Editing a Minibinder Against the Double Zinc Ribbon

The target is the double zinc ribbon protein.

Target sequence: MEKYVKYCPFCDKFYSRWDTLCAFCIRDLILYENWTRMKEREQYDWKAKTNPKRNISEIDKEHLKKIQLKATEFDTQYRADLEEKEHPKYVPKCPTCGSPDLEKIGTASKVLDVAFWGFASGKVKKTFHCKNCGYEW

Starting binder sequence: SEMRRRLRMMMKELLRRLEAAHFPPDIIALTRYLLHEVENDPDVDLDESEHLYYYAASQFRRAQ

Computed backbone of the complex, before any changes:
């Protein structure tokens, strides 16, 4: 048995040590080791005071819609980047001029941060710079 | 921060479970985006991120 296993006594489901709520009943989890050390009365009392998190799924629908849109845009780019990584024979091209002469920016920012503009410029996150026309995206 | 570290680990595990269970793309996208923000945006609202994490986790119930 793995150390630090989380457990939901209501659903009889096991979780990783990083989980805090049961995915089924939305109640607090307990370390399985601690649960098994409890006497029957202690287990009963623990369950009796452990209630579903009433407001965990209550969220501003307008705000959620906004976040979901951003998440979808991010996921689309993430999958596109993953596709390029797995098929390196395709050379990315500048969306403005079509040049393959590109340089990645941001991914090596720790190594290349000798030019010190981040705090004043508000740190615009761009990935590529076209060496041919200067367009960045 | 301790909260940022815990959120990062919780989101990574939720994402793993969602992908393994073939959950709808919108919940997977939301979870991946939240993880990205927690990892990369020092100004992210960690309380909001946690609230959104538990929303995504509650959708995991659909697998049952």
């Amino acid at each position: 048995m793995e150390k630090y296993v989380k457990y939901c006594p209501f659903c009889d489901k096991f979780y990783s040590r990083w989980d805090t709520l049961c995915a089924f009943c939305i109640r607090d989890l307990i370390l399985y080791e601690n649960w098994t050390r409890m006497k029957e009365r202690e287990q009963y009392d623990w369950k009796a005071k452990t209630n579903p998190k009433r407001n965990i799924s209550e969220i501003d629908k307008e705000h959620l819609k906004k976040i979901q849109l951003k998440a979808t845009e991010f996921d689309t780019q993430y999958r596109a980047d993953l596709e390029e990584k797995e098929h390196p024979k395709y050379v990315p091209k500048c969306p403005t001029c079509g040049s393959p002469d590109l340089e990645k920016i941001g991914t090596a920012s720790k190594v290349l941060d000798v030019a010190f503009w981040g705090f004043a410029s508000g740190k615009v996150k761009k990935t590529f710079h076209c060496k041919n026309c200067g367009y960045e995206w | 921060s301790e909260m940022r570290r815990r959120l990062r680990m919780m989101m990574k595990e939720l994402l793993r479970r969602l992908e393994a269970a073939h959950f709808p793309p919108d919940i997977i996208a939301l979870t991946r985006y939240l993880l990205h923000e927690v990892e990369n945006d020092p100004d992210v609202d960690l309380d909001e991120s946690e609230h959104l994490y538990y929303y995504a986790a509650s959708q995991f119930r659909r697998a049952q």

All structures and effects on binding described here are computed predictions, not measurements.

Round 1. The binder variant with Asp26 to Thr, Arg32 to Glu and Tyr54 to Leu is predicted to lose much of its affinity. In the parent sequence, the best design so far, Arg32 forms a salt bridge with target Asp75, and Tyr54 hydrogen-bonds to target Thr20. The variant has no reliable pose, but glutamate would probably repel that aspartate, and leucine has no hydroxyl for the hydrogen bond.

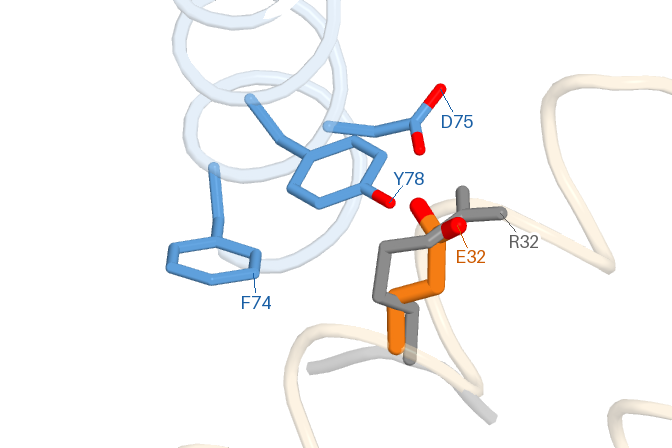
Arg32 to Glu, laid onto the parent pose, with the old side chain gray, the new one orange, and target Phe74, Asp75 and Tyr78 blue. In every panel, a dashed line is a polar contact in that particular model; the text goes by what most predictions agree on, which may be fewer bonds.

Round 2. With Asp26 to Gln, His36 to Phe and Arg61 to Trp, the interface is expected to bind worse. The parent's His36 rests against target Phe74, while its Arg61 lies on target Phe24 and hydrogen-bonds to that residue's backbone. Larger rings might crowd either site, but the variant's placement is too uncertain to tell.

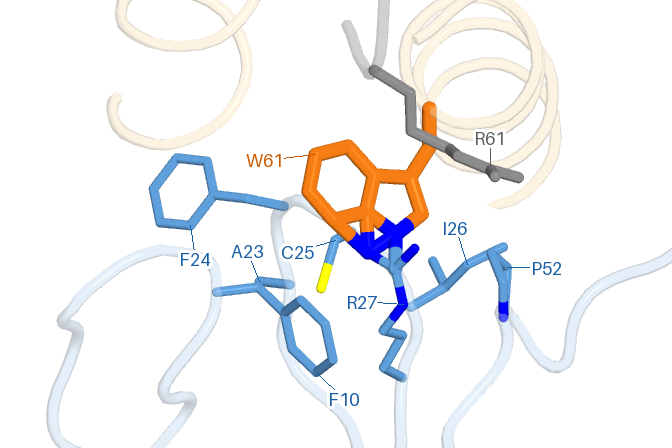
Arg61 to Trp beside target Ala23, Phe24, Cys25 and Ile26.

Round 3. As a result of Arg32 to Asp, Tyr33 to Glu and Tyr53 to Trp, predicted affinity decreases sharply. Tyr33, on the binder's second helix, normally sits among target Ile67, Lys70, Ala71 and Phe74. No dependable complex emerges. Plausibly, a carboxylate suits this largely nonpolar patch poorly, while the new aspartate faces a like charge on target Asp75.

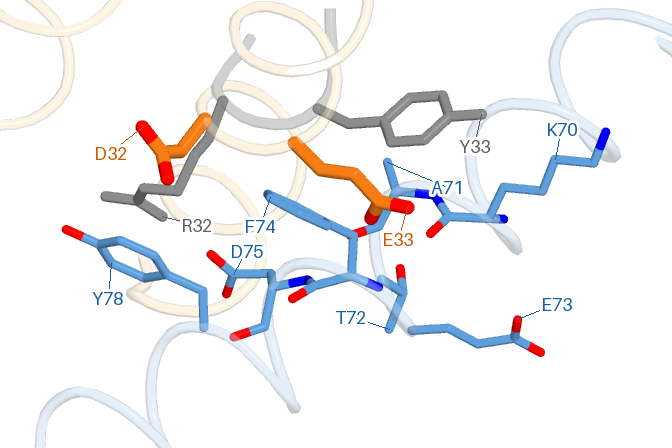
Tyr33 to Glu and Arg32 to Asp, overlaid on the parent pose near target Lys70, Phe74 and Asp75.

Round 4. The Ala29 to Asp, Leu30 to Tyr and Tyr33 to Trp variant loses a great deal of computed affinity. In the parent sequence, Ala29 touches target Asp75 and Leu30 touches target Ala71. The new contacts cannot be assigned, but three larger side chains, one of them acidic, may keep the helices from fitting together.

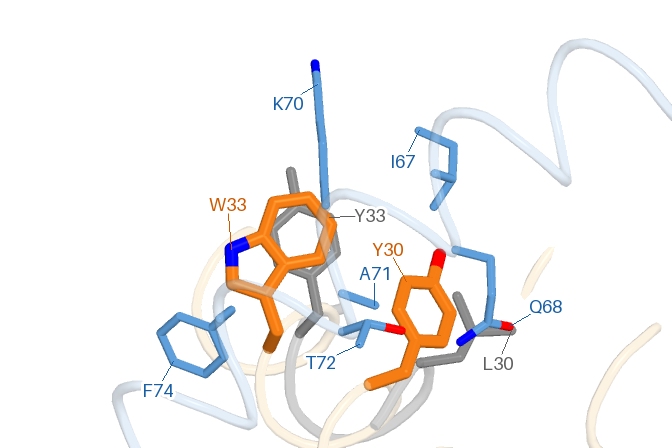
Tyr33 to Trp and Leu30 to Tyr, overlaid on the parent pose near target Ile67, Ala71 and Phe74.

Round 5. For the Asp26 to Asn, Glu48 to Asp and Arg61 to Phe variant, modelled binding is about the same. Asn26 keeps the backbone hydrogen bond to target Gln68, and Asp48 still bonds to target His63. Phe61 gives up arginine's hydrogen bond but lies against target Phe24, Cys25 and Ile26. The binder shifts, its Arg6 gaining a salt bridge with target Asp19 as its Met9 leaves target Trp18. Gains and losses seem to cancel, and the edits are not kept.

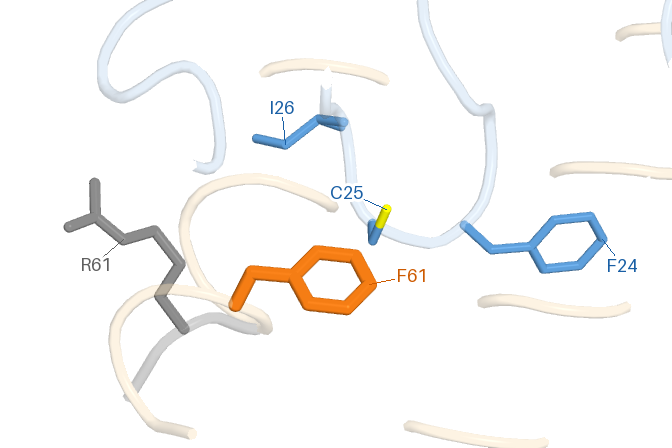
Arg61 to Phe by target Phe24, Cys25 and Ile26, with the parent laid onto the new pose.

Round 6. After Arg32 to Val, Tyr33 to Lys and Arg61 to Met, predicted affinity falls steeply. No trustworthy pose remains, so we reason from the parent. Valine cannot form the salt bridge to target Asp75, and lysine would replace a well-packed ring with a positive charge near target Lys70.

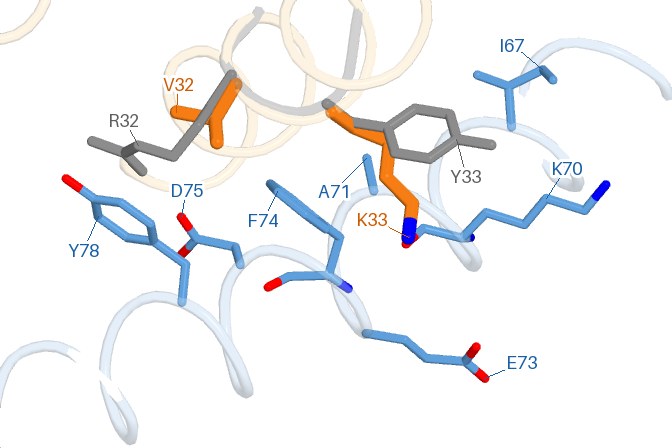
Tyr33 to Lys and Arg32 to Val, overlaid on the parent pose near target Lys70, Phe74 and Asp75.

Round 7. The Tyr33 to Gln and His36 to Asp variant is expected to lose affinity heavily. Both original rings lean on target Phe74, and the variant cannot be placed with confidence. Binder Arg32 is untouched here, which suggests that its salt bridge is insufficient without the neighboring ring contacts.

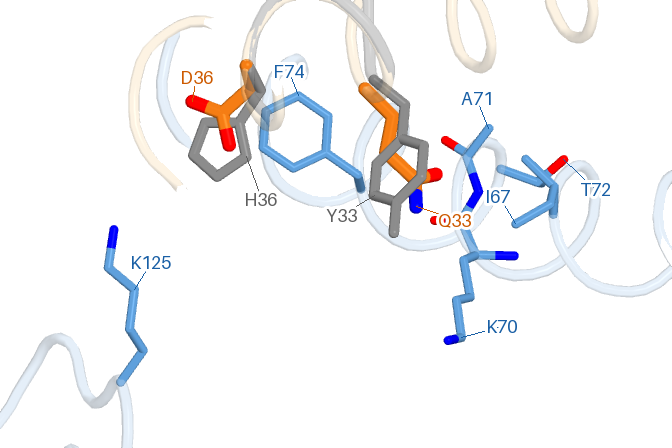
Tyr33 to Gln and His36 to Asp, overlaid on the parent pose near target Ile67, Ala71 and Phe74.

Round 8. With Glu13 to Leu, Arg17 to Gln and Tyr33 to Lys, the interface is predicted to bind far worse. On the parent's first helix, Glu13 only grazes target Asp19, and Arg17 meets target Tyr15. The variant's binding geometry is unresolved. Losing the binder's Tyr33 ring is again a likely cause, although the other edits may contribute.

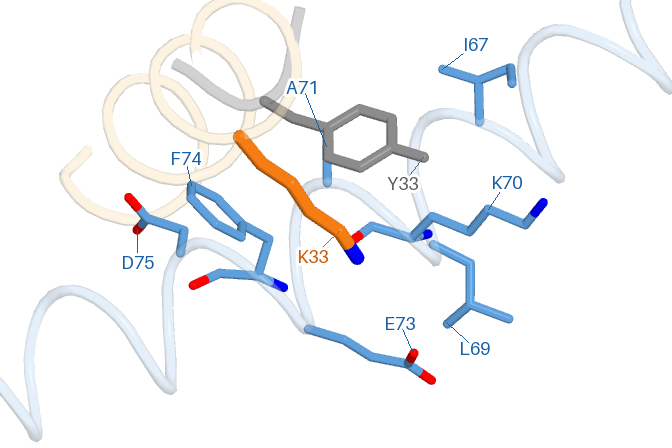
Tyr33 to Lys, overlaid on the parent pose near target Ile67, Lys70 and Phe74.

Round 9. As a result of Arg17 to Lys and Arg32 to Tyr, computed affinity decreases greatly, leaving no reliable pose. Binder Arg32 does two jobs, lying along target Phe74 and Tyr78 while pairing with target Asp75. Tyrosine could supply packing but not charge, which may explain the loss, though the conservative edit at position 17 is not tested separately.

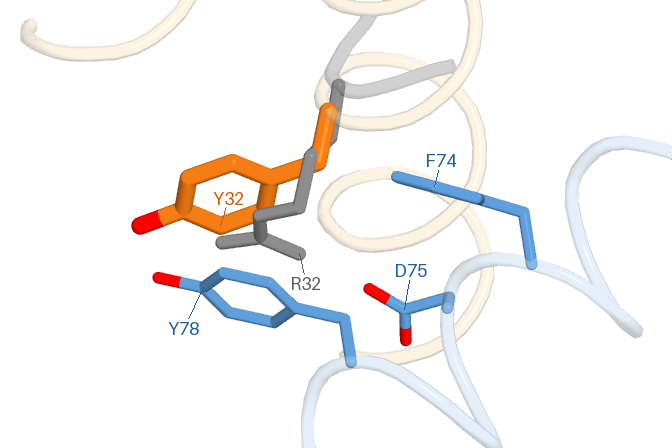
Arg32 to Tyr, overlaid on the parent pose near target Phe74, Asp75 and Tyr78.

Round 10. The Leu30 to Pro and Tyr55 to Phe variant suffers a large predicted loss of affinity. Its contacts are uncertain, but phenylalanine retains the ring that meets target Ile59 and Leu64 in the parent. Proline is the stronger suspect, because it lacks a backbone amide hydrogen and could distort the binder helix carrying Arg32 and Tyr33.

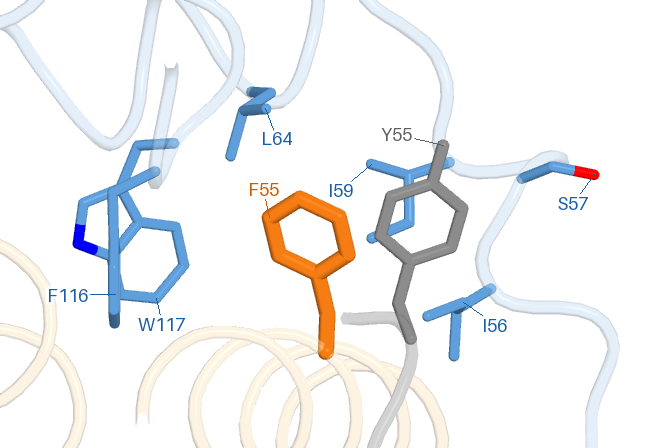
Tyr55 to Phe among target Ile56, Ile59 and Leu64.

Round 11. For the Ala29 to Leu and Asn40 to His variant, the modelled interface binds worse. Leu29 touches target Asp75 just as alanine does, and binder position 40 makes no lasting target contact with either side chain. The contacts do not explain this loss.

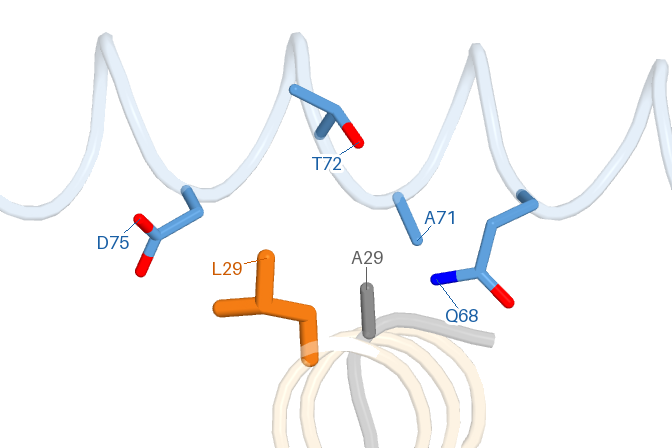
Ala29 to Leu beside target Ala71, Thr72 and Asp75.

Round 12. With Ser58 to His and Arg61 to Tyr, predicted affinity increases. On the binder's third helix, Ser58 scarcely reaches target Ala23 and Ile26, whereas His58 hydrogen-bonds to the backbone of target Ala23 and rests on Phe24. Tyr61 loses arginine's hydrogen bond but spans target Tyr15 and Phe24. Binder Arg17 and Arg62 also gain contacts with target Ser16 and Phe24, respectively. Fuller coverage of this aromatic patch probably helps, and both edits enter the parent sequence.

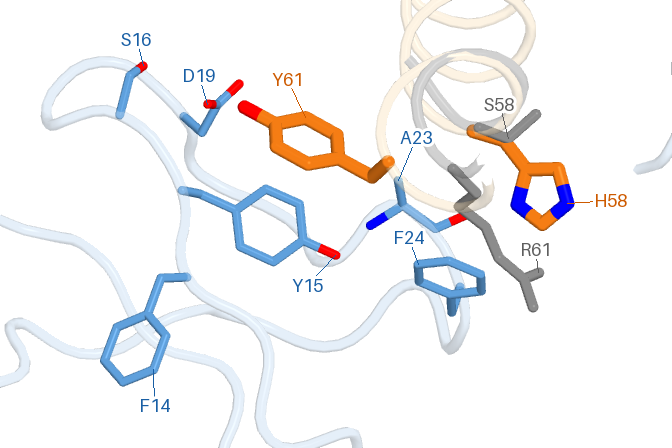
Arg61 to Tyr and Ser58 to His by target Tyr15, Ala23 and Phe24, with the earlier binder laid onto the new pose.

Round 13. The Arg6 to Tyr and Ala29 to Ile variant roughly keeps its predicted affinity. Arg6 contacts target Thr20, whereas Tyr6 merely brushes target Trp18. Ile29 preserves alanine's contacts with target Ala71 and Asp75, though binder Arg32 slips off target Phe74. Extra bulk at position 29 can apparently be tolerated, but the parent sequence stays unchanged.

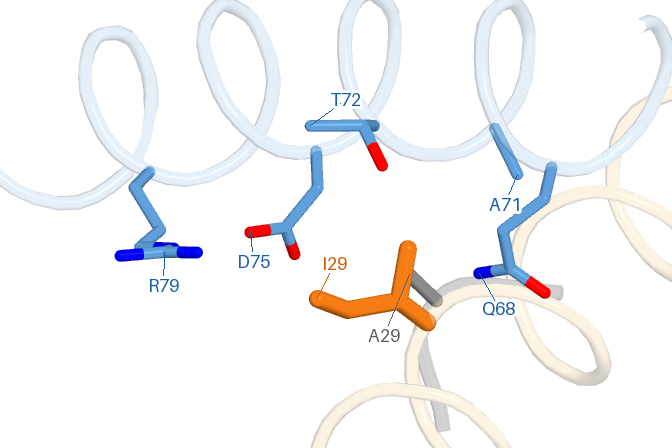
Ala29 to Ile beside target Ala71, Asp75 and Arg79.

Round 14. With Tyr33 to Phe and Ala57 to Lys, the interface is computed to bind worse. Phe33 keeps the same target neighbors, and Lys57 adds packing against target Tyr15 and Ala23 and a salt bridge to Asp19. However, binder Glu13 and Arg17 leave target Ser16, and binder Arg62 leaves target Phe24. These losses may outweigh the new salt bridge, or the missing hydroxyl may matter in a way the contacts do not show.

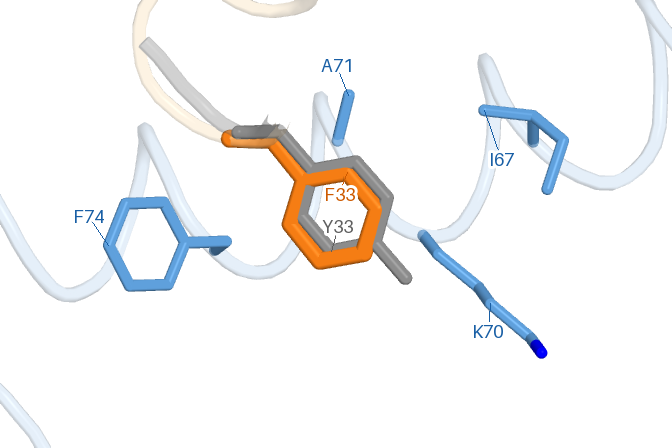
Tyr33 to Phe among target Ile67, Lys70, Ala71 and Phe74.

Round 15. Following Glu13 to Leu, Arg17 to Glu and Arg32 to Phe, expected affinity drops sharply. The parent's Glu13 and Arg17 both touch target Ser16. Its Arg32 sits close to target Arg79, so a neutral ring might relieve repulsion, but it also forfeits the salt bridge to target Asp75. With no credible pose, that forfeit is only a likely contributor.

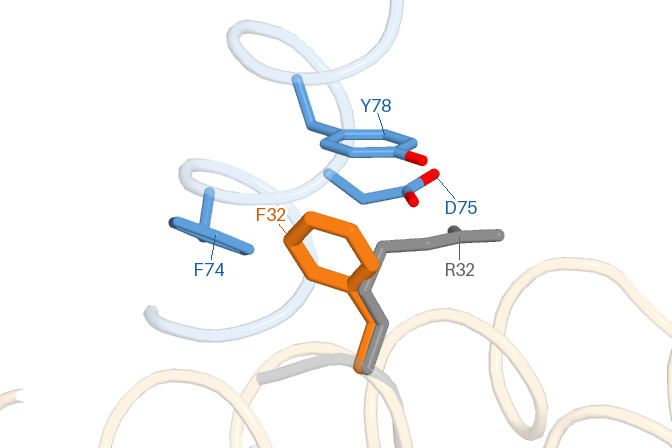
Arg32 to Phe, overlaid on the parent pose near target Phe74, Asp75 and Tyr78.

Round 16. The Asp41 to Asn, Glu48 to Asp and His58 to Tyr variant gains predicted affinity. Binder position 41 lies in a loop with no steady target contact, and Asp48 preserves the hydrogen bond and packing with target His63. Tyr58 stays on target Phe24 but drops the bond to target Ala23, suggesting that a ring matters more here than that bond. The contacts do not reveal which edit brings the gain, and all three are carried forward.

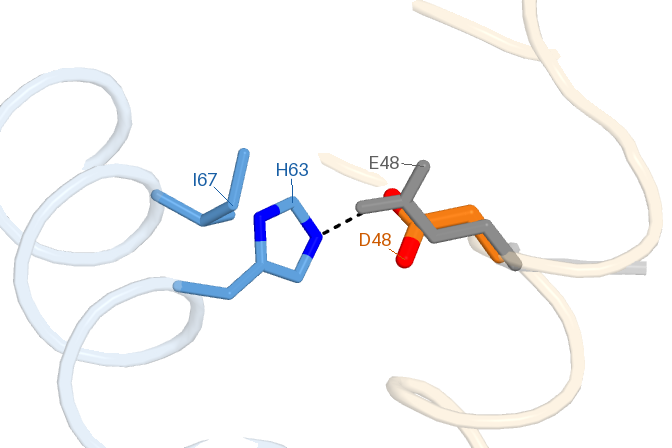
Glu48 to Asp beside target His63 and Ile67.

Round 17. For the Arg32 to Lys and Asp48 to Arg variant, the interface is predicted to bind far worse, with no dependable pose. Lysine keeps the charge but lacks arginine's flat guanidinium group, which may suit target Phe74, Asp75 and Tyr78. The charge reversal at position 48 could equally be responsible, by disrupting the bond to target His63.

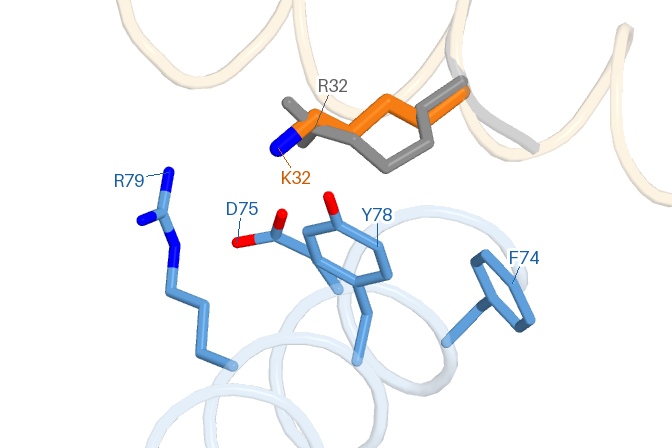
Arg32 to Lys, overlaid on the parent pose near target Phe74, Asp75, Tyr78 and Arg79.

Round 18. As a result of His51 to Phe and Arg62 to Ala, modelled affinity decreases greatly. Phe51 still meets target Ile56 and Ile59 but cannot make histidine's hydrogen bond to the backbone of target Asn55. Ala62 still touches target Phe24. The pose shifts, separating binder Glu13 and Arg17 from target Ser16, and binder Leu52 from target Ile59. The lost bond or the long arginine may help hold the binder in position.

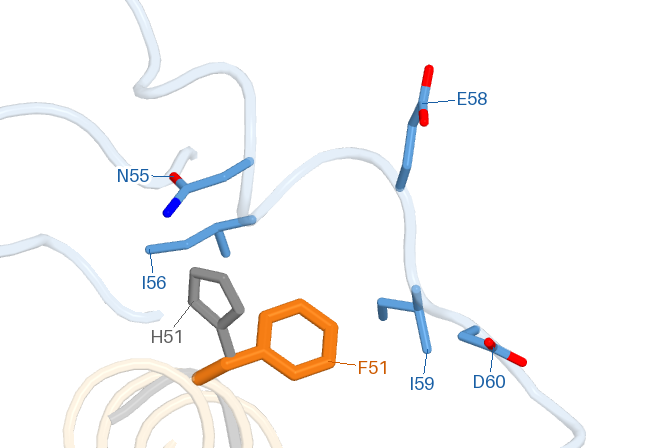
His51 to Phe by target Asn55, Ile56 and Ile59, with the parent laid onto the new pose.

The best design comes from round 16 and is predicted to bind far better than the start. Its net edits are Asp41 to Asn, Glu48 to Asp, Ser58 to Tyr and Arg61 to Tyr.

Final binder sequence: SEMRRRLRMMMKELLRRLEAAHFPPDIIALTRYLLHEVENNPDVDLDDSEHLYYYAAYQFYRAQ

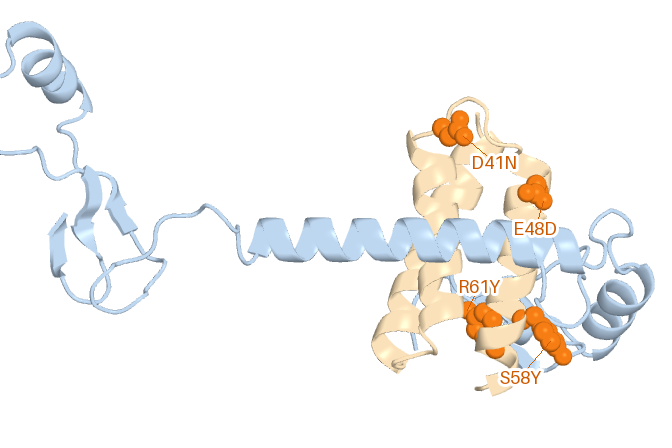
The final complex, with the target pale blue, the binder pale orange, and side chains that differ from the start as orange spheres.

Against the target helix bearing Phe74 and Asp75, the predictions favor arginine at binder position 32 for combined packing and charge pairing, tyrosine at 33 for the nonpolar patch, and histidine at 36. Around target Tyr15 and Phe24, they favor aromatic side chains at binder positions 58 and 61, with tyrosine at both in the best design. Between these sites, they favor an acidic residue at 48 for target His63, and a histidine at 51 that can both pack and hydrogen-bond.

The predictions disfavor variants that replace binder Arg32 or Tyr33, put proline in the second helix, reverse the charge at 48, or pull the first helix away from target Ser16. Because every round combines edits, each of these preferences for a single position remains an inference.